How can a small helical protein hold on to a surface that mixes oily side chains with charged ones? Leucines and valines favor burial, while arginines and glutamates give up their water at a cost unless polar partners replace it. This is the problem posed by a largely helical site on an ECF-subfamily RNA polymerase sigma-70 factor from Lentzea. All structures here are predicted, and every binding outcome is computed from their interfaces rather than measured.

The target sequence is: MGGERPERTLKGRPLSTPEPDQGFAEFFRTCLPVVTRTLTALNGDTRVVEDIAQDALLIAQHRWDDIHAYDKPEAWVLKVAIRLMRRWQQRHQHETPLVAVPAADVLEQVHEAEALHSALRRLSPRHREVVALHHLLGYPVSEIASVLVVGESTVRTHLTRGRAELRRILGGSDED

The starting design, a minibinder of 72 residues, is: MSREARERVAALRARKPELHGQLAPQVRKIRRGEGDDDDIDEIFRLLMMMANTQWAIDDTKKEAAEAERAAQ

The two are predicted to dock like this:
Amino acid sequence: MGGERPERTLKGRPLSTPEPDQGFAEFFRTCLPVVTRTLTALNGDTRVVEDIAQDALLIAQHRWDDIHAYDKPEAWVLKVAIRLMRRWQQRHQHETPLVAVPAADVLEQVHEAEALHSALRRLSPRHREVVALHHLLGYPVSEIASVLVVGESTVRTHLTRGRAELRRILGGSDED
Amino acid sequence: MSREARERVAALRARKPELHGQLAPQVRKIRRGEGDDDDIDEIFRLLMMMANTQWAIDDTKKEAAEAERAAQ
Repeated sequence: MGGERPERTLKGRPLSTPEPDQGFAEFFRTCLPVVTRTLTALNGDTRVVEDIAQDALLIAQHRWDDIHAYDKPEAWVLKVAIRLMRRWQQRHQHETPLVAVPAADVLEQVHEAEALHSALRRLSPRHREVVALHHLLGYPVSEIASVLVVGESTVRTHLTRGRAELRRILGGSDED
Repeated sequence: MSREARERVAALRARKPELHGQLAPQVRKIRRGEGDDDDIDEIFRLLMMMANTQWAIDDTKKEAAEAERAAQ
């Protein structure tokens, strides 16, 4: 979505009787972990993730007068953060890293964890985004569509395909 | 690293075997050709929780190391 642009009135913004918490510092404190966890699930490089999450929140700070009244301001921040992450990935042309994987010593202890992490690597970046928003944050299809700027049918397709792909990988050789 | 950071890392590390314990029966169900989409969704949820647990461990260690350098 090309960003929401509230219309300016000639007299300024409408007054709001119940005003939500005006403290951006409190929002930052609660939103930063949510955004960071979501981005980490999408990209395992914690240095890049922290920078992107902070940049998204700086943008939110500049837009705070508008977005604090949204139903879910954190979803707006996530939309910005995911867009920033995609731009970073495009500039560096990296394969999207595995979902943040424990150090090699932990992986060596769990054979099934390695197979599952390999399965997650095979999901497209869009599948991982949908899976993370749906299963980590509990977002319904309509909100995922809004955050990722895609149609709801596209979100449902990614969920269906992601399930089929994981089932295929875990089921072994019974499929191609 | 501070006592609080060590206790936080220990708690997070203890979370991982719990998540693996929940994950293994779900994976075995799917490998047997059983289970429905809810079982697949649970596997995805558990994998995301494991990834975030590791992130929290790494972040706690990083913050503790930065605090230690600042105190020198």

The binder meets the target with two helices and the loop between them. The first helix lies against target Val110, Leu116 and Leu170, and the second runs from target Arg163 and Arg167, past His135, toward Arg37. Each step makes a mutation in the binder and compares it with the reference, the best design so far, which is initially the starting design.

In step 1, Ile40Met leaves predicted affinity about the same. Binder Ile40, on the second helix, rests against target Arg163 and Arg167. Methionine keeps both and reaches target Leu166, but binder Ile30 loses its contact with target Leu170. Gain and loss may cancel, and the reference keeps isoleucine.

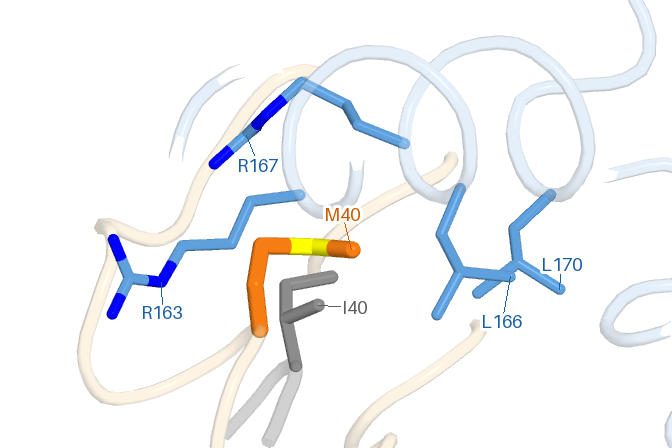
Ile40Met, with the old side chain in gray, the new one in orange, and target Arg163, Leu166, Arg167 and Leu170 in blue. Dashes in these pictures mark polar contacts in a single prediction; the description keeps to bonds found in a majority of the models.

Step 2, Leu23Ile, is predicted to weaken binding. Leucine on the binder's first helix sits against target Leu116, whereas isoleucine only grazes Leu107 and Leu116. The binder shifts, and its Leu47 parts from target Leu120. The two side chains are isomers, so shape is the likely cause: isoleucine branches nearer the backbone. Leucine stays.

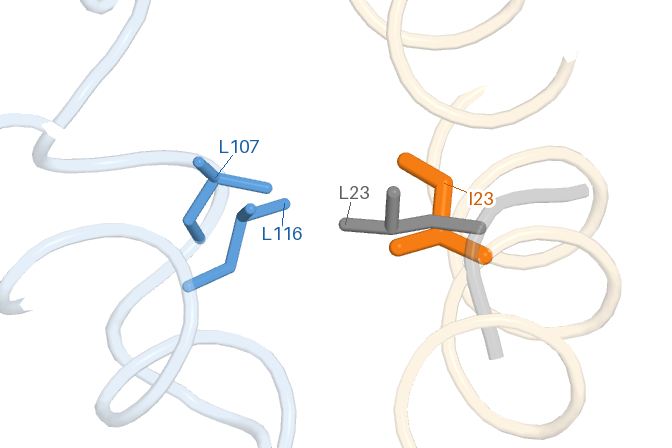
Leu23Ile beside target Leu107 and Leu116.

With Trp55Asn, step 3, predicted binding is essentially unchanged. The tryptophan, farther along the second helix, covers target Arg37 and Thr40. Asparagine retains only Arg37, and binder Leu47 loses target Leu120. The large ring appears dispensable in this design, but removing it brings no advantage, so it remains.

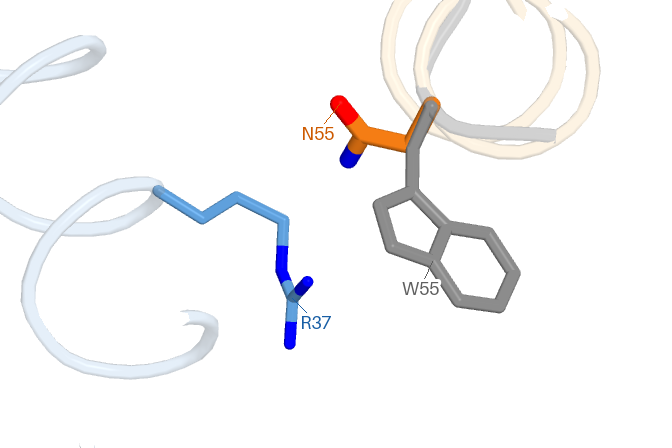
Trp55Asn near target Arg37, with the old binder laid onto the new pose.

In step 4, Ile43Tyr is predicted to destabilize the complex greatly. Binder Ile43, on the second helix, lightly brushes target Leu116, Leu166 and Leu170. The tyrosine variant cannot be placed reliably, so its contacts are unknown. A plausible reading is that a bulky ring with a polar tip fits poorly among these leucines. The mutation is dropped.

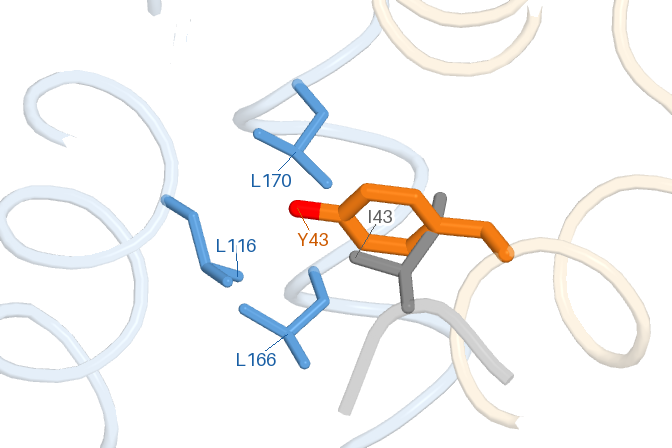
Ile43Tyr with target Leu116, Leu166 and Leu170.

Step 5, Asn52Glu, makes little difference to predicted affinity. This second-helix position exchanges contact with target Arg37 for contact with target Leu136. The binder also moves, and its Asp59 forms a salt bridge with target Arg37. A new ion pair need not bring a net gain, and the reference is unchanged.

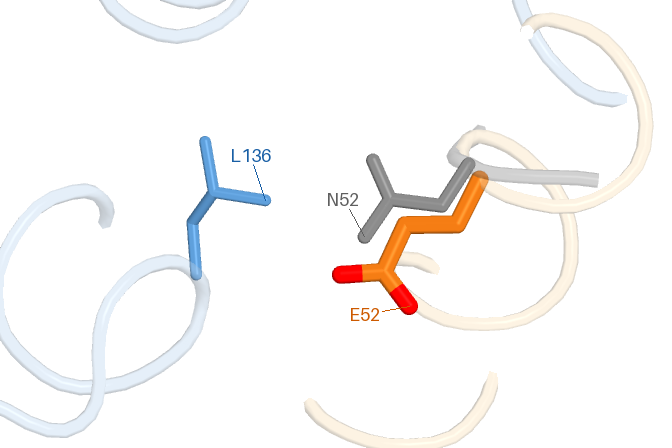
Asn52Glu and target Leu136, with the old binder superimposed on the new pose.

With Asp41Tyr in step 6, predicted affinity falls. The aspartate, on the second helix, lies against target His135 and forms a salt bridge with target Arg163. No dependable arrangement emerges for the variant. Tyrosine cannot supply the negative charge, which probably contributes, although its bulk could matter too. Aspartate is retained.

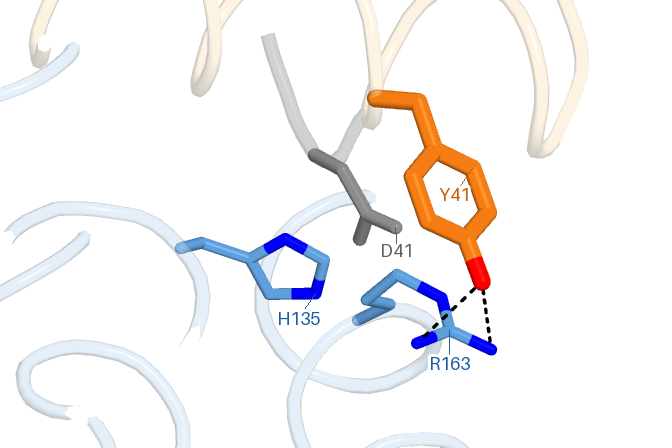
Asp41Tyr alongside target His135 and Arg163.

Step 7, Ala51Ile, is predicted to strengthen binding. Alanine at this second-helix position has no consistent target partner, while isoleucine just reaches target Leu120. Extra nonpolar surface may help to fill a gap, though so light a touch does not fully explain the result. The Ala51Ile design becomes the reference.

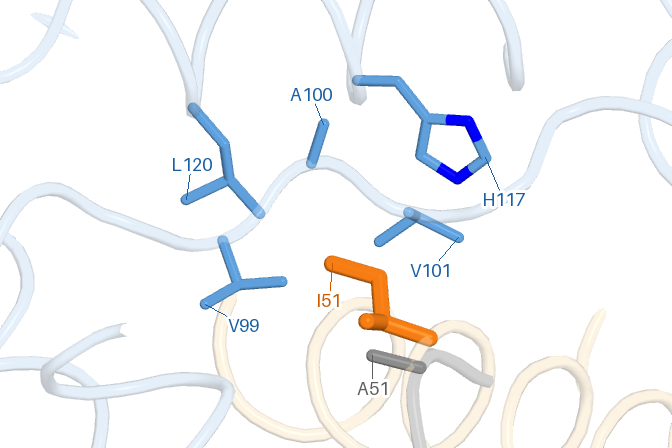
Ala51Ile with target Val99, Ala100, Val101, His117 and Leu120.

For Gly35Ile, step 8, predicted affinity decreases sharply. Gly35 lies in the binder's connecting loop, where its backbone hydrogen-bonds to target Arg167. The variant's placement is uncertain. Glycine can adopt backbone angles that a beta-branched residue resists, so isoleucine may distort the turn that presents this bond. Glycine stays.

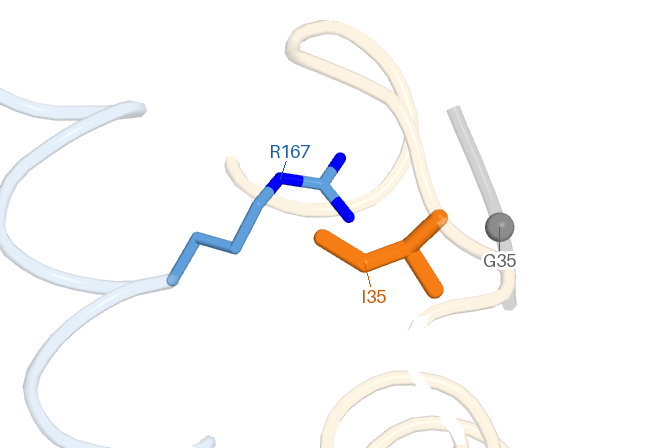
Gly35Ile near target Arg167, with the variant laid onto the earlier design's pose.

Step 9 makes Ile43Tyr with Ile51 now present, and the variant is predicted to bind far more weakly. In this reference, binder Ile43 nestles against target Leu116 and Leu166, while tyrosine again yields no trustworthy complex. The same result in both backgrounds suggests a local problem of size or polarity, and isoleucine is kept.

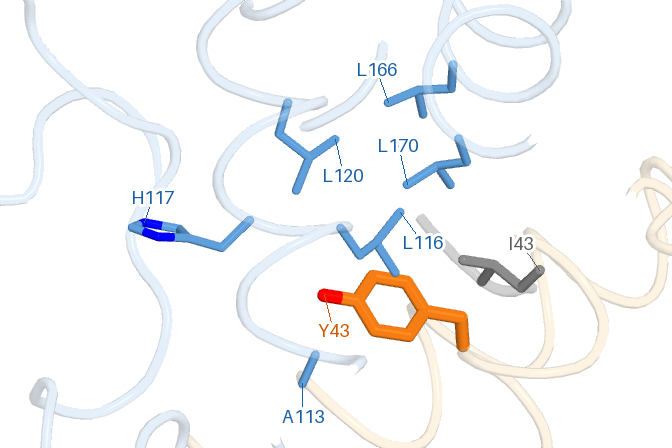
Ile43Tyr among target Ala113, Leu116, His117, Leu120, Leu166 and Leu170.

In step 10, Phe44Ile is predicted to destabilize the complex. From the second helix, phenylalanine spans target Val131, His135, Gly162, Arg163 and Leu166. Isoleucine no longer reaches Gly162 or Arg163. As the binder shifts, its Ile43 gains target Leu170 and its Val27 loses target Glu112. The smaller side chain seems to fill the pocket less well and is not adopted.

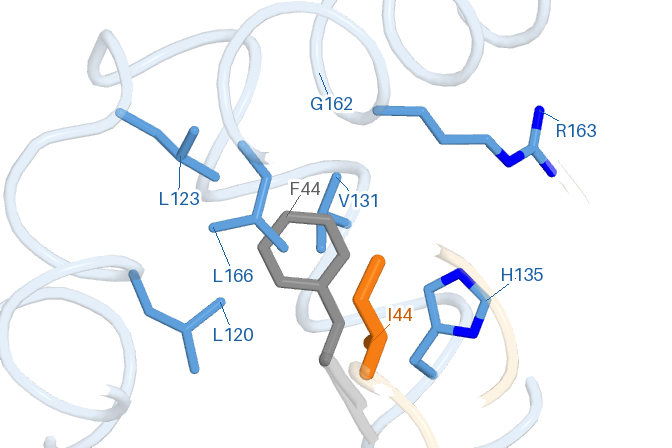
Phe44Ile with target residues including Val131, His135, Gly162, Arg163 and Leu166.

Step 11, Asn52Asp, is predicted to weaken binding severely. In the present reference, binder Asn52 only skims target Ala41 and Leu136, and the aspartate variant has no well-defined position on the target. A charge held close to the backbone might be harder to keep in water than that of the longer glutamate, but glutamate is tested only without Ile51. Asparagine remains.

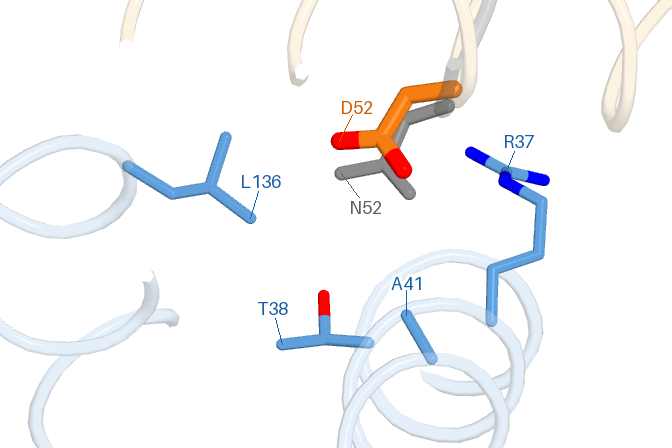
Asn52Asp with target Arg37, Thr38, Ala41 and Leu136, the variant overlaid on the earlier design's pose.

With Asn52Val, step 12, predicted affinity falls steeply. Asparagine's glancing contacts with target Ala41 and Leu136 give way to similarly faint ones with Arg37 and Leu136, which does not explain so large a loss. Since both aspartate and valine fare badly, charge alone cannot account for this position. The reference stands.

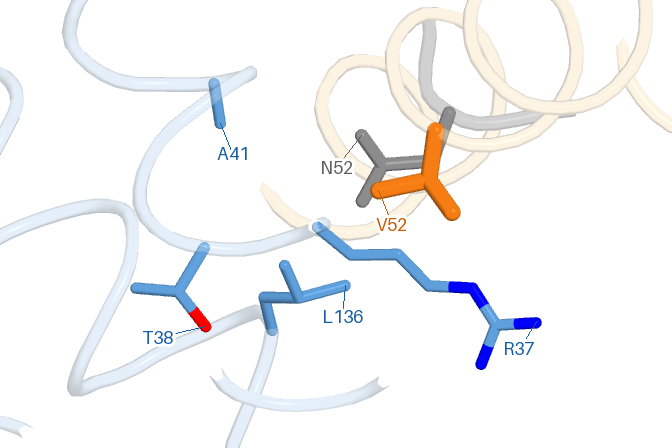
Asn52Val beside target Arg37, Thr38, Ala41 and Leu136.

The Trp55Arg variant of step 13 is predicted to bind more weakly. Tryptophan lies against target Arg37, and the mutation puts another positive charge close to that residue. Elsewhere, binder Asp37 loses contact with target Arg163. Because neutral asparagine is tolerated here in the starting design, repulsion is a likelier cause than loss of the ring. Tryptophan is kept.

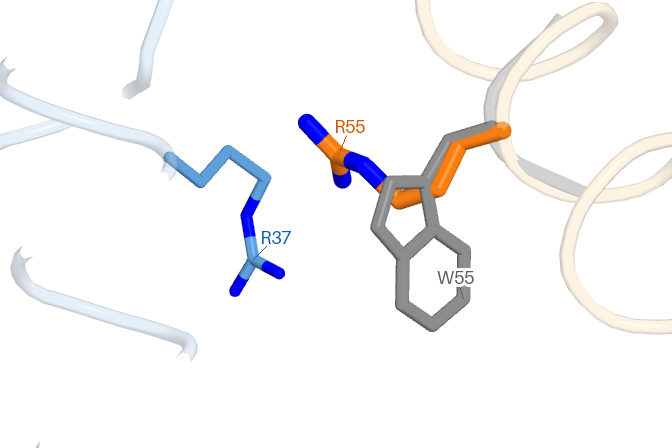
Trp55Arg and target Arg37, with the old binder laid onto the new pose.

For Phe44Met in step 14, predicted affinity decreases. Methionine keeps target His135 but otherwise lies against Leu120 and Leu136, giving up the ring's contacts with Val131, Gly162, Arg163 and Leu166. Taken with Phe44Ile, this suggests that hydrophobicity is not enough and that the broad, flat ring matters. Phenylalanine stays.

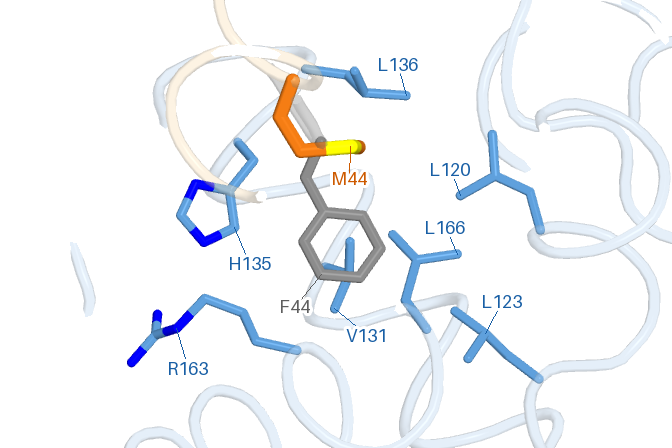
Phe44Met among target Leu120, Leu123, Val131, His135, Leu136, Arg163 and Leu166.

Step 15, Arg31Val, is predicted to weaken binding. Arginine on the binder's first helix leans on target Leu170 and hydrogen-bonds to its backbone. Valine merely grazes target Leu170 and Gly171, and binder Asp37 loses target Arg163. The loss probably reflects valine's short reach and lack of a side-chain donor, and the mutation is set aside.

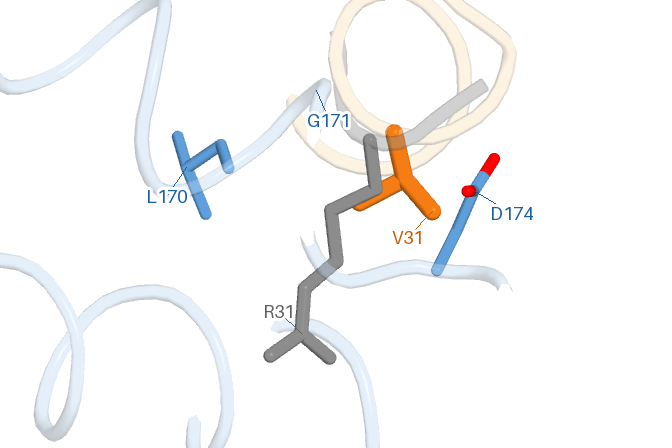
Arg31Val near target Leu170, Gly171 and Asp174, with the old binder superimposed on the new pose.

With Asp37Leu in step 16, predicted affinity rises. Binder Asp37, early in the second helix, touches target Arg163 in this reference but lacks the salt bridge to target Arg167 seen in the starting design. Leucine lies against both arginines, and binder Ile40 gains target Leu166. Arginine has a hydrocarbon stem beneath its charged tip, which may explain why a nonpolar partner suits it. The reference now carries Asp37Leu+Ala51Ile.

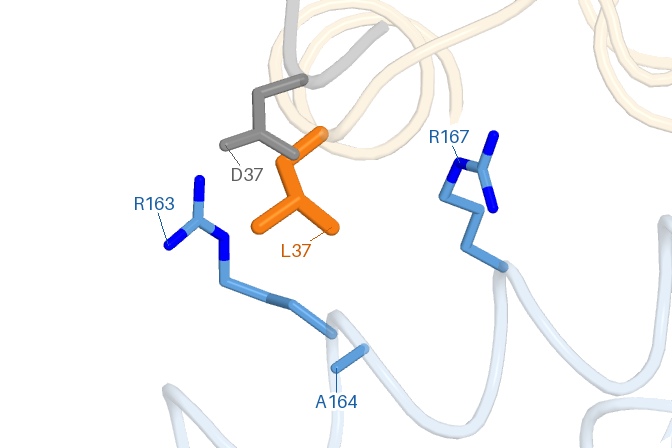
Asp37Leu with target Arg163, Ala164 and Arg167, the old binder overlaid on the new pose.

In step 17, Met48Arg is predicted to stabilize the complex. Methionine on the second helix rests against target Leu136, whereas arginine hydrogen-bonds to the backbone of target His134 and His135. Binder Ile51 now takes up contact with target Leu136. Carbonyl groups near the end of a helix often lack partners, so a long donor plausibly suits this spot. The mutation is carried forward.

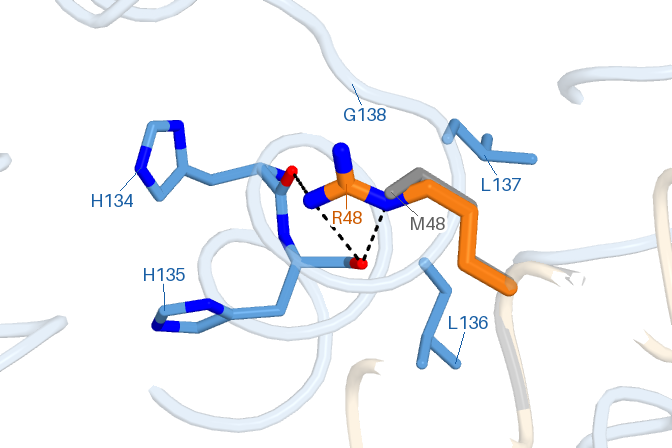
Met48Arg beside target His134, His135, Leu136, Leu137 and Gly138.

The best design of the series is Asp37Leu+Met48Arg+Ala51Ile. It is predicted to bind far more tightly than the starting design, and its interface is modelled with confidence.

Its sequence is: MSREARERVAALRARKPELHGQLAPQVRKIRRGEGDLDDIDEIFRLLRMMINTQWAIDDTKKEAAEAERAAQ

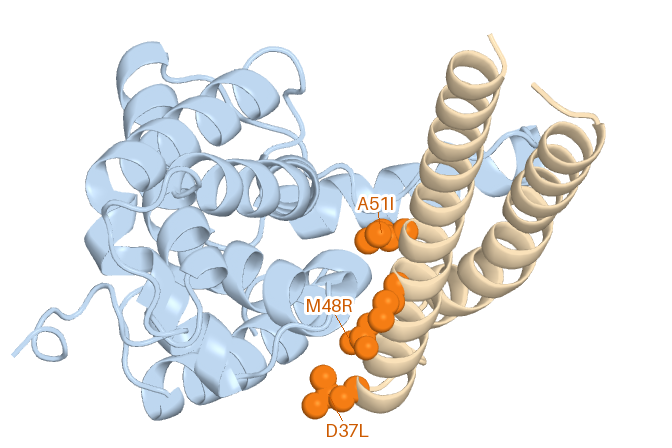
The whole final complex, with the target in pale blue, the binder in pale orange, and the side chains changed by Asp37Leu+Met48Arg+Ala51Ile as orange spheres.

For this target, the predictions favor a closely fitted nonpolar core. Binder Leu23, Val27, Ile43 and Leu47 gather around target Leu116, binder Phe44 meets target Val131, His135 and Leu166, and binder Ile51 lies against target Ala100 and Leu136. Shape appears to count as well as oiliness: leucine is preferred to isoleucine at binder position 23, phenylalanine to isoleucine or methionine at 44, and isoleucine to alanine at 51.

Around that core, the predictions favor long, hydrogen-bonding arginines at binder positions 31 and 48. Target Arg163 and Arg167 are best served by mixed chemistry, with leucine at binder position 37 for packing, aspartate at 41 for a salt bridge, and glycine at 35 for a backbone hydrogen bond. The changes to avoid are tyrosine at 41 or 43, isoleucine in place of the loop glycine, valine at 31, aspartate or valine at 52, and a positive charge at 55, where a neutral side chain is the better predicted neighbor for target Arg37.